The starting design is an 86-residue helical minibinder that lays its first and fourth helices against a DUF3467 domain-containing protein from Bacillaceae. All structures and binding effects described here are inferred by computation, and none has been measured.

Target sequence: MAIEQLDLRVSGVDFTYANGNIDVIRLRFNVTDPTNEINASGRVQVSQEEYFSSQGLVALADLARDKLIERLEGSKEEPEAE

Starting binder sequence: SRKRKEIAKSAVERYMEQFADSPELAEILEELYELVEKGSKGVTESDFERILEKLYRLKRQNPELSDALQEIDPLFFYIKQFLLNN

Backbone model:
């Protein structure tokens, strides 16, 4: 039986500028759950190179998904002692 | 660097395809492409000031292009900063 995938979509892109330069790029995302159990939205920061290397909303959604997963998993370099 | 130049060229080419039906947007994108090809040694701040003025005029004169021009704005600043700030 297939598990219904959460649908992550990019709803917008926010740019901030400092001294006439792009400072921060954030992708706004929403998660749609066909089962109505999960409700999530937010923003993830991306680099200029990541953003301009991405073609279209599908690629931006993939980028946002990757960034969200990174935030959910966090660093695993060293577990806490004992 | 060369990576940023290739990213900028590819991005401009994609926007050219996306907005191919708009002669006004195509002109802006062609001007940006030319500046990317020239590189840091061939461009001045005045080159970018000229393009920015065109973007402002198009937004005011063409309300139907407003969303497209808002997509082009960050591409303009990305290109400007890497070419002028090296």
């Amino acid at each position: 039986m297939a598990i219904e995938q959460l649908d992550l979509r990019v709803s917008g892109v926010d740019f901030t500028y400092a001294n006439g330069n792009i400072d921060v790029i954030r992708l706004r995302f929403n998660v749609t759950d066909p089962t109505n159990e999960i409700n999530a939205s937010g923003r993830v920061q991306v680099s200029q190179e990541e953003y301009f290397s991405s073609q279209g909303l599908v690629a931006l959604a993939d980028l946002a998904r990757d960034k969200l997963i990174e935030r959910l998993e966090g660093s695993k370099e060293e577990p806490e002692a004992e | 660097s060369r990576k940023r130049k290739e990213i900028a060229k590819s991005a401009v080419e994609r926007y050219m395809e996306q907005f191919a039906d708009s002669p006004e947007l195509a002109e802006i994108l062609e001007e940006l492409y030319e500046l990317v090809e020239k590189g840091s040694k061939g461009v001045t701040e005045s080159d970018f000031e000229r393009i920015l003025e065109k973007l402002y005029r198009l937004k005011r004169q063409n309300p139907e292009l407003s969303d497209a021009l808002q997509e082009i704005d960050p591409l303009f600043f990305y290109i400007k900063q890497f070419l002028l700030n090296n």

Binder residues I7, A11, L75 and Y78 gather around F52 on a target helix. Nearby, target E49 forms a salt bridge with binder R4 and a hydrogen bond with binder Y78. The fourth helix also reaches the target's strands, placing P74 against target F15 and F77 against target Y17 and I22. Each new design derives from, and is compared with, the best so far, called the incumbent.

The first design replaces two binder residues, R to G at position 4 and Y to W at position 78, and is predicted to be damaging. Glycine gives up the salt bridge to target E49, while tryptophan keeps contact with target Q48 and F52 but loses the hydrogen bond to E49. Binder I7 also parts from F52. Either replacement could be responsible.

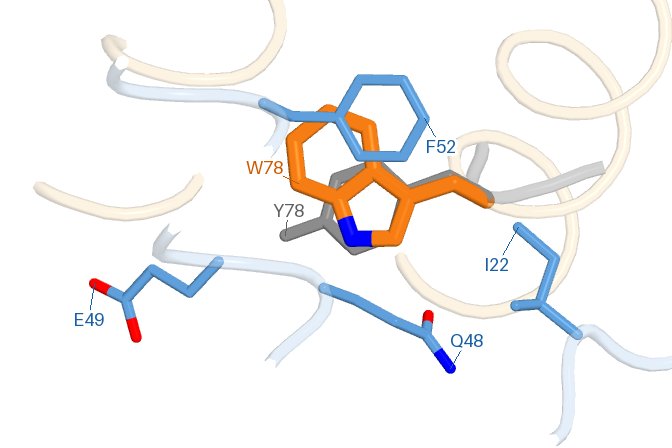
Y to W at position 78, with the old side chain in gray, the new in orange, and target I22, Q48, E49 and F52 in blue. In every panel, a dashed line is a polar contact in that particular model; the discussion ignores those that don't recur across predictions.

Combining Q to K at position 70 with P to A at position 74 is predicted to be advantageous. Lysine brushes target F15 and Y17, where glutamine had no lasting contact, and alanine rests on F15 as proline did. Alanine may suit the helical backbone better, although the two effects are not separated here. Both replacements enter the incumbent.

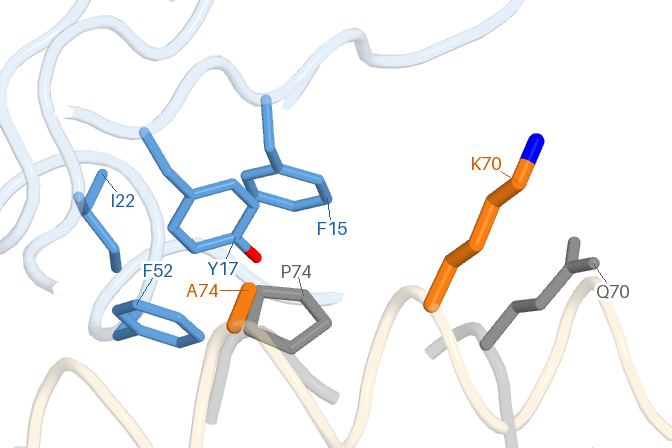
Q to K at position 70 and P to A at position 74, with target F15, Y17, I22 and F52.

E to L at position 71, together with F to L at position 77, is predicted to be tolerated without gain, so the incumbent stays. L71 trades a hydrogen bond to target Y51 for glancing contact with V13, F15 and Y51. L77 still meets target Y17 and I22 but no longer reaches G20.

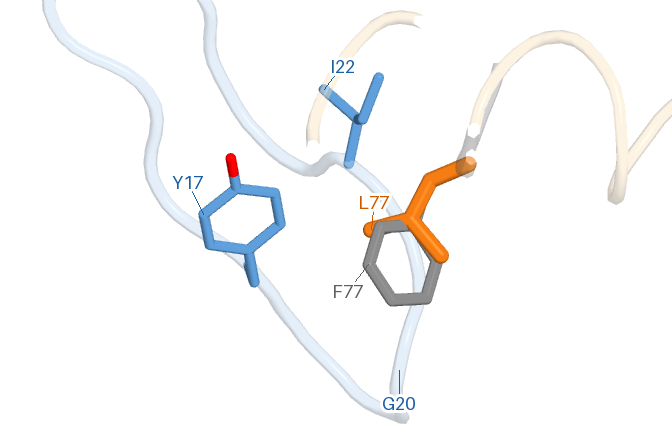
F to L at position 77, beside target Y17, G20 and I22.

When Y to T at position 15 accompanies F to L at position 77, the result is predicted to be damaging. The short threonine loses tyrosine's light contact with target Y51 and F52, and L77 again misses target G20. The difference from the preceding design suggests that the partner replacement matters, whether T15 adds a cost or L71 offsets one.

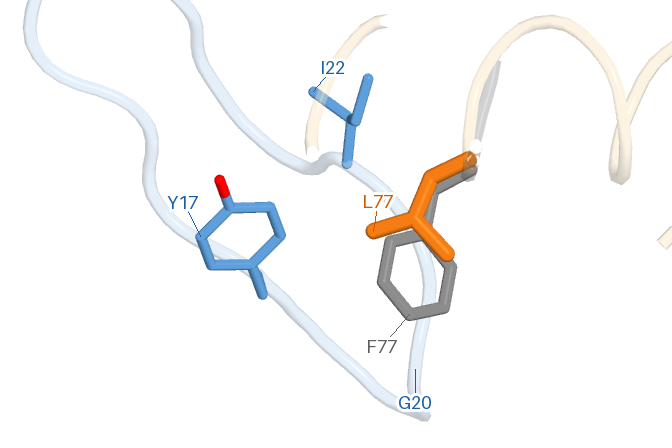
Target Y17, G20 and I22 around the replacement of F to L at position 77.

On its own, R to N at position 14 is predicted to be neutral and is not retained. Asparagine stays against target Q55 but lacks arginine's hydrogen bond to the backbone of target F52, which therefore appears dispensable.

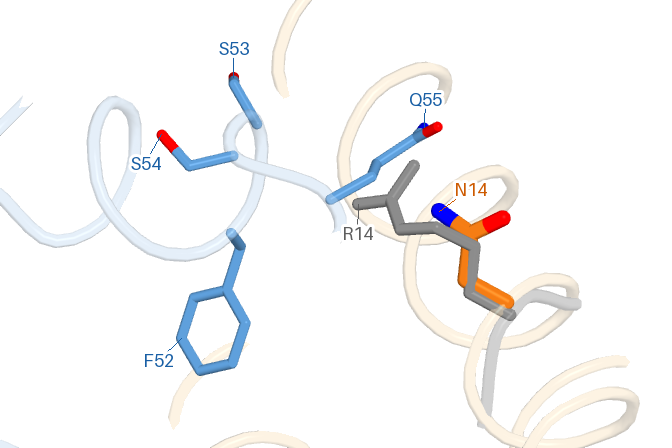
R to N at position 14, with target F52, S53, S54 and Q55.

The replacement of L to S at position 75 is predicted to be severely damaging. Leucine lies against target F52, whereas the serine design cannot be placed reliably on the target. A small polar side chain is probably a poor substitute for the nonpolar surface that leucine offers this aromatic ring.

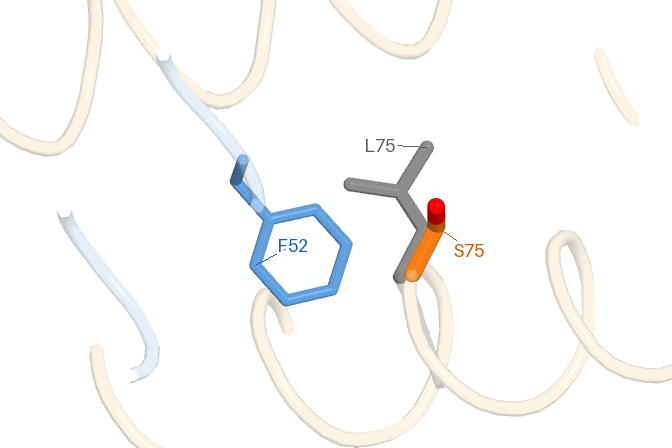
L to S at position 75, next to target F52.

A design carrying I to A at position 7 and K to F at position 70 is predicted to be strongly damaging. In the incumbent, I7 spans target E49, F52 and S53, and K70 grazes target F15 and Y17. The new design has no dependable bound arrangement. Reduced cover over F52 is a plausible cause, but the phenylalanine may also contribute.

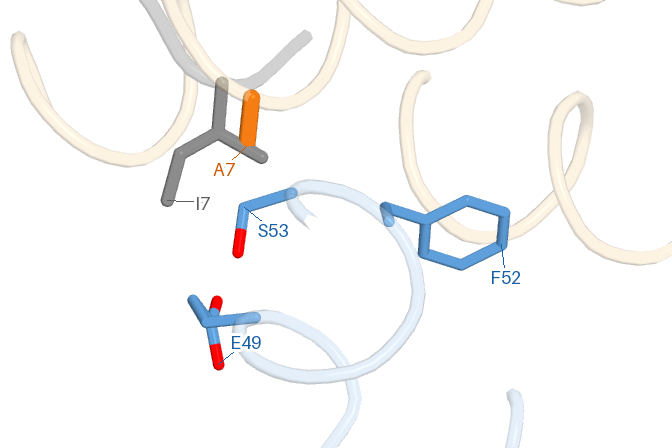
I to A at position 7, with target E49, F52 and S53.

D to K at position 73 is predicted to be advantageous. Aspartate only skims target Y17, while lysine settles against it. The likely reason is that lysine's long hydrocarbon stem can lie along an aromatic ring, though the reversal of charge may matter too. The incumbent now carries K70, K73 and A74.

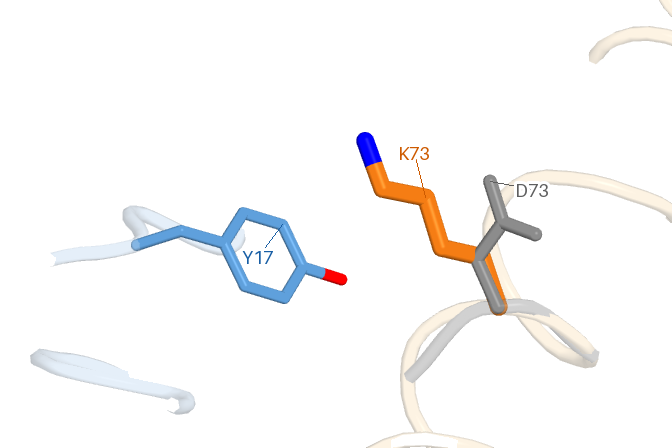
D to K at position 73, alongside target Y17.

Taken together, A to P at position 74 and Y to F at position 78 are predicted to be damaging. Proline still touches target F15, but binder K70 loses both its contact with that ring and a hydrogen bond to the backbone of target V13. F78 keeps target Q48 and F52 and gives up E49, against which binder R4 now packs. Proline may disturb the seating of the helix, although this pair cannot establish it.

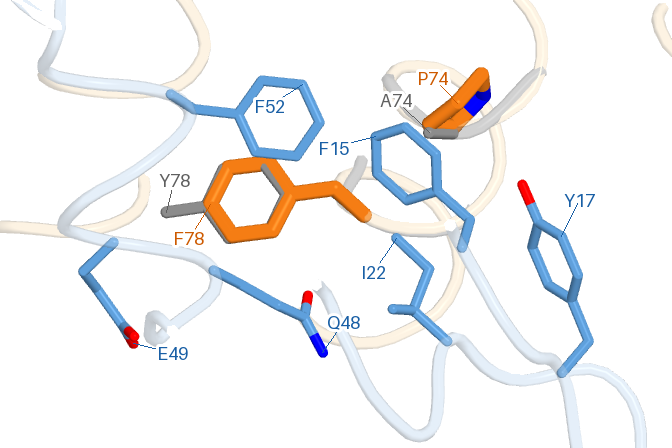
A to P at position 74 and Y to F at position 78, with target F15, Y17, I22, Q48, E49 and F52.

Made alone, F to L at position 77 is predicted to be damaging. Leucine retains target Y17 and I22 but loses G20, and binder K73 no longer lies against Y17. The cost in this setting belongs to the one replacement, and may arise partly through its effect on the neighboring lysine.

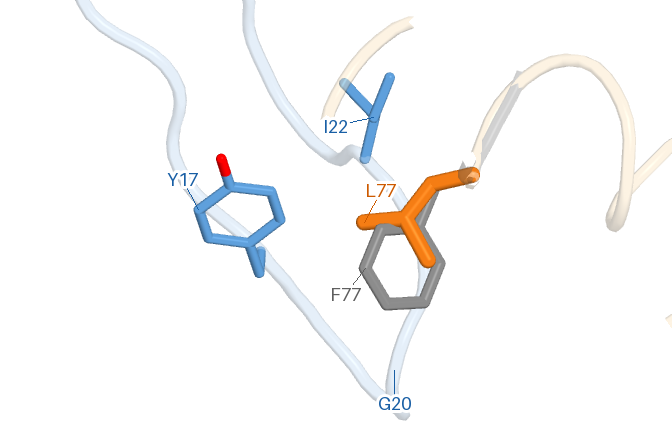
F to L at position 77, shown with target Y17, G20 and I22.

The pairing of R to E at position 14 with F to T at position 77 is predicted to be tolerated, leaving the incumbent in place. E14 keeps target Q55 but loses the hydrogen bonds to the backbone of F52 and S54. T77 holds target Y17 and I22 and exchanges G20 for N21, while binder E71 loses its bond to target Y51. The contacts do not readily explain why these losses cost so little.

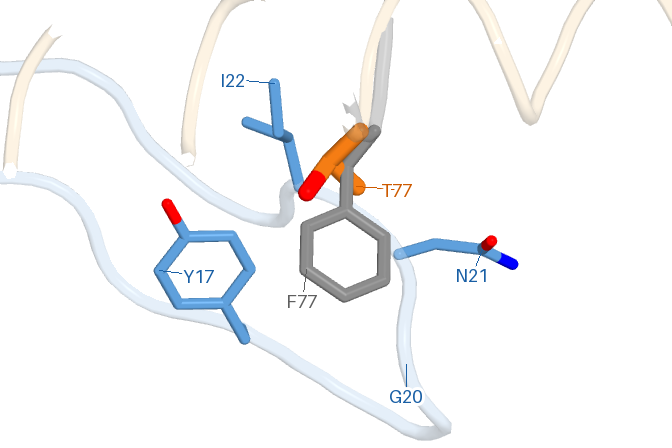
F to T at position 77, among target Y17, G20, N21 and I22.

With E to I at position 71 and Y to K at position 78, the effect is predicted to be severely damaging. E71 had bonded to target Y51, and Y78 had covered target Q48, E49 and F52; no credible complex emerges for the new design. Since other designs lose the Y51 bond without penalty, suspicion falls on exchanging a ring for a charged group beside F52.

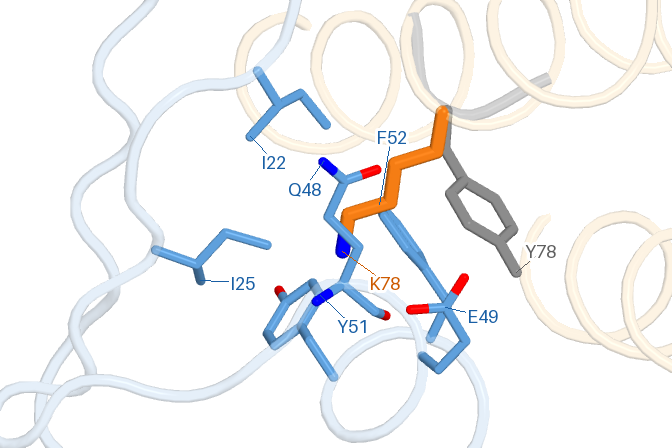
Y to K at position 78, laid onto the earlier design's pose, with target I22, I25, Q48, E49, Y51 and F52.

A to S at position 74 is predicted to be highly damaging. Serine still contacts target F15, and the only contact lost is between binder I7 and target S53, which hardly accounts for so large an effect. One interpretation is that a hydroxyl is costly to shield from water against the F15 ring. Serine also favors helices less than alanine does.

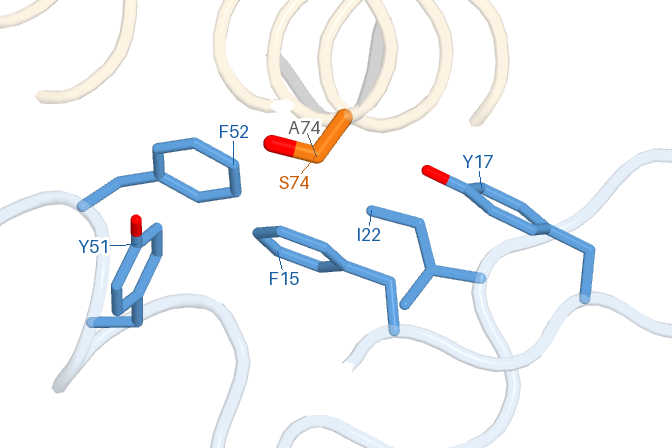
A to S at position 74, with target F15, Y17, I22, Y51 and F52.

Joining I to A at position 7 with A to V at position 74 is predicted to be strongly damaging. The incumbent sets I7 against target E49, F52 and S53 and A74 against target F15, but the new design's placement is uncertain. Both designs containing A7 fare badly, which casts suspicion on it without clearing the branched valine.

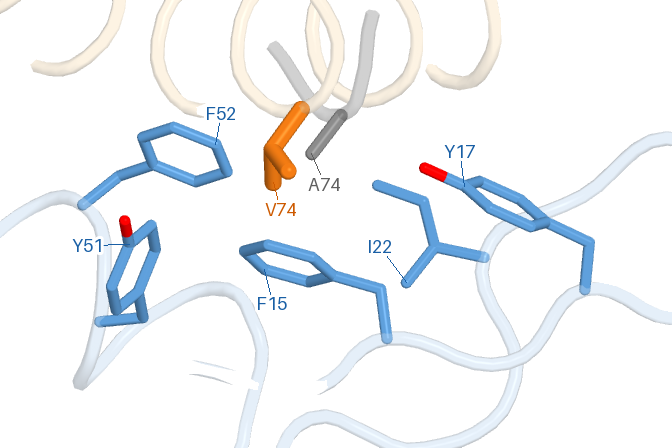
A to V at position 74, near target F15, Y17, I22, Y51 and F52.

E to A at position 71 and L to S at position 75 are jointly predicted to be very damaging. A71 makes only faint contact with target Y51, which now hydrogen bonds to binder Y15 instead. S75 scarcely reaches target F52, and binder Y78 loses its packing against target E49. Serine at position 75 is severely damaging alone, so it probably explains much of this result.

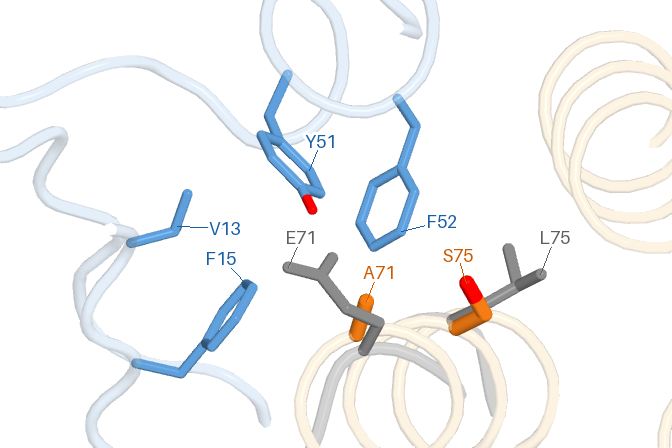
E to A at position 71 and L to S at position 75, with target V13, F15, Y51 and F52.

R to L at position 14 is predicted to be tolerated, with no change of incumbent. Leucine preserves contact with target Q55, although its side chain cannot hydrogen bond to the backbone of F52 or S54. Those bonds again seem to contribute little.

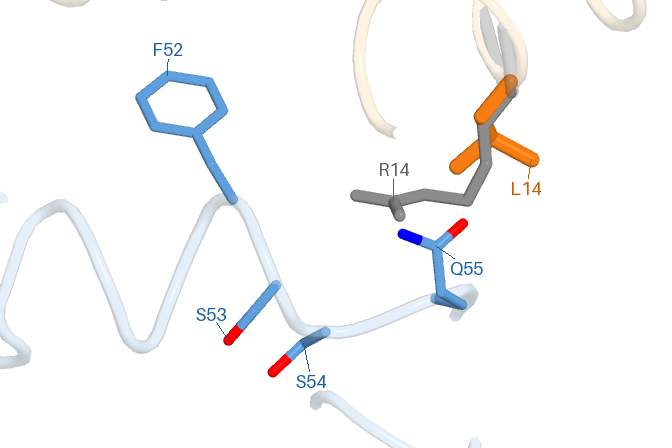
R to L at position 14, beside target F52, S53, S54 and Q55.

Introducing Y to R at position 15 along with A to K at position 74 is predicted to be severely damaging. Y15 had lightly touched target Y51 and F52, and A74 had sat against target F15. No trustworthy arrangement is found with the replacements. Long charged side chains may fit poorly against this aromatic surface, but their individual costs are unknown.

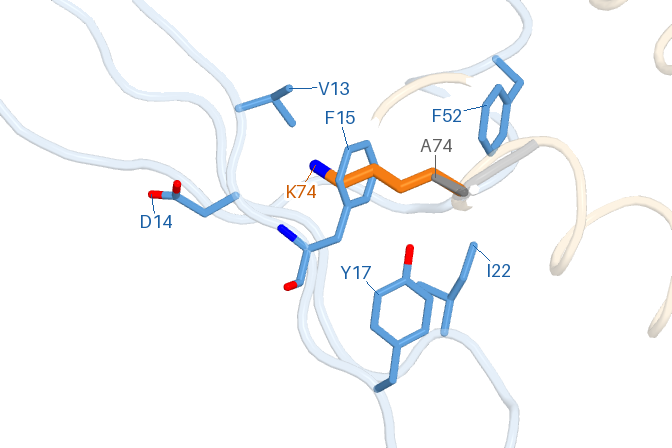
A to K at position 74, laid onto the earlier design's pose, with target V13, D14, F15, Y17, I22 and F52.

The combination of R to F at position 14 and Y to F at position 78 is predicted to be advantageous, and both are retained. F14 gives up arginine's backbone bonds but lies across target Q55 and G56, while binder S10 gains hydrogen bonds to Q55. F78 keeps target Q48 and F52 and releases E49, which gains packing from binder R4. Better engagement of the Q55 loop may explain the benefit, though neither replacement is tested alone.

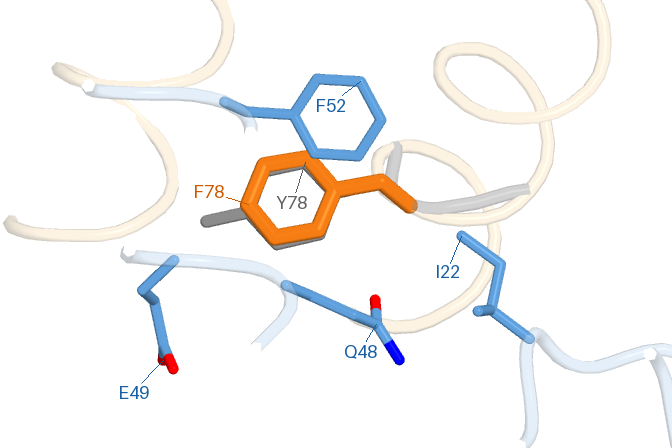
Y to F at position 78, with target I22, Q48, E49 and F52.

This last incumbent is the best design overall and is predicted to be far better than the start. It carries R to F at position 14, Q to K at position 70, D to K at position 73, P to A at position 74 and Y to F at position 78.

Final binder sequence: SRKRKEIAKSAVEFYMEQFADSPELAEILEELYELVEKGSKGVTESDFERILEKLYRLKRQNPELSDALKEIKALFFFIKQFLLNN

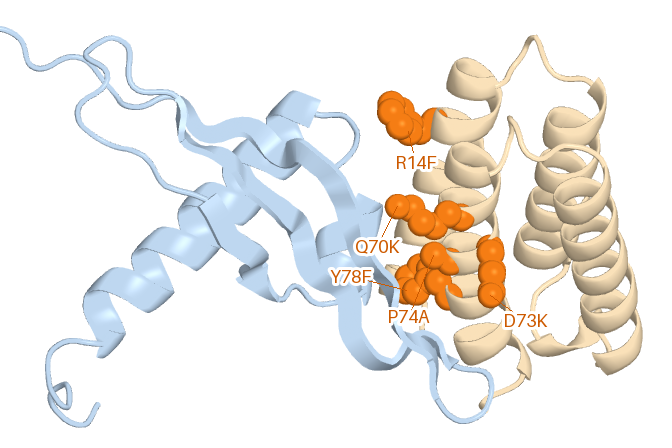
The whole final complex, with the target in pale blue, the binder in pale orange and side chains that differ from the start as orange spheres.

The predictions favor a binder that surrounds target F52 with nonpolar side chains, here I7, A11, L75 and F78. The evidence is most direct for leucine at position 75, while support for isoleucine at position 7 and a ring at position 78 comes from paired replacements. That ring need not carry a hydroxyl. Along the target's strands, the predictions favor a small nonpolar alanine at binder position 74 against F15, and a long lysine at position 73 against Y17. Phenylalanine is preferred to leucine at position 77, although leucine and threonine are each tolerated in one combination.

Around this core, the favored design keeps binder R4 paired with target E49 and binder K70 against target V13 and F15. Position 14 accepts varied chemistry beside target Q55, with phenylalanine present in the best combination, and the hydrogen bond from binder E71 to target Y51 appears optional. The predictions most clearly disfavor serine at binder positions 74 and 75. With less certainty, they also argue against shortening residues 4, 7 or 15, placing proline, valine or lysine at position 74, and placing tryptophan or lysine at position 78.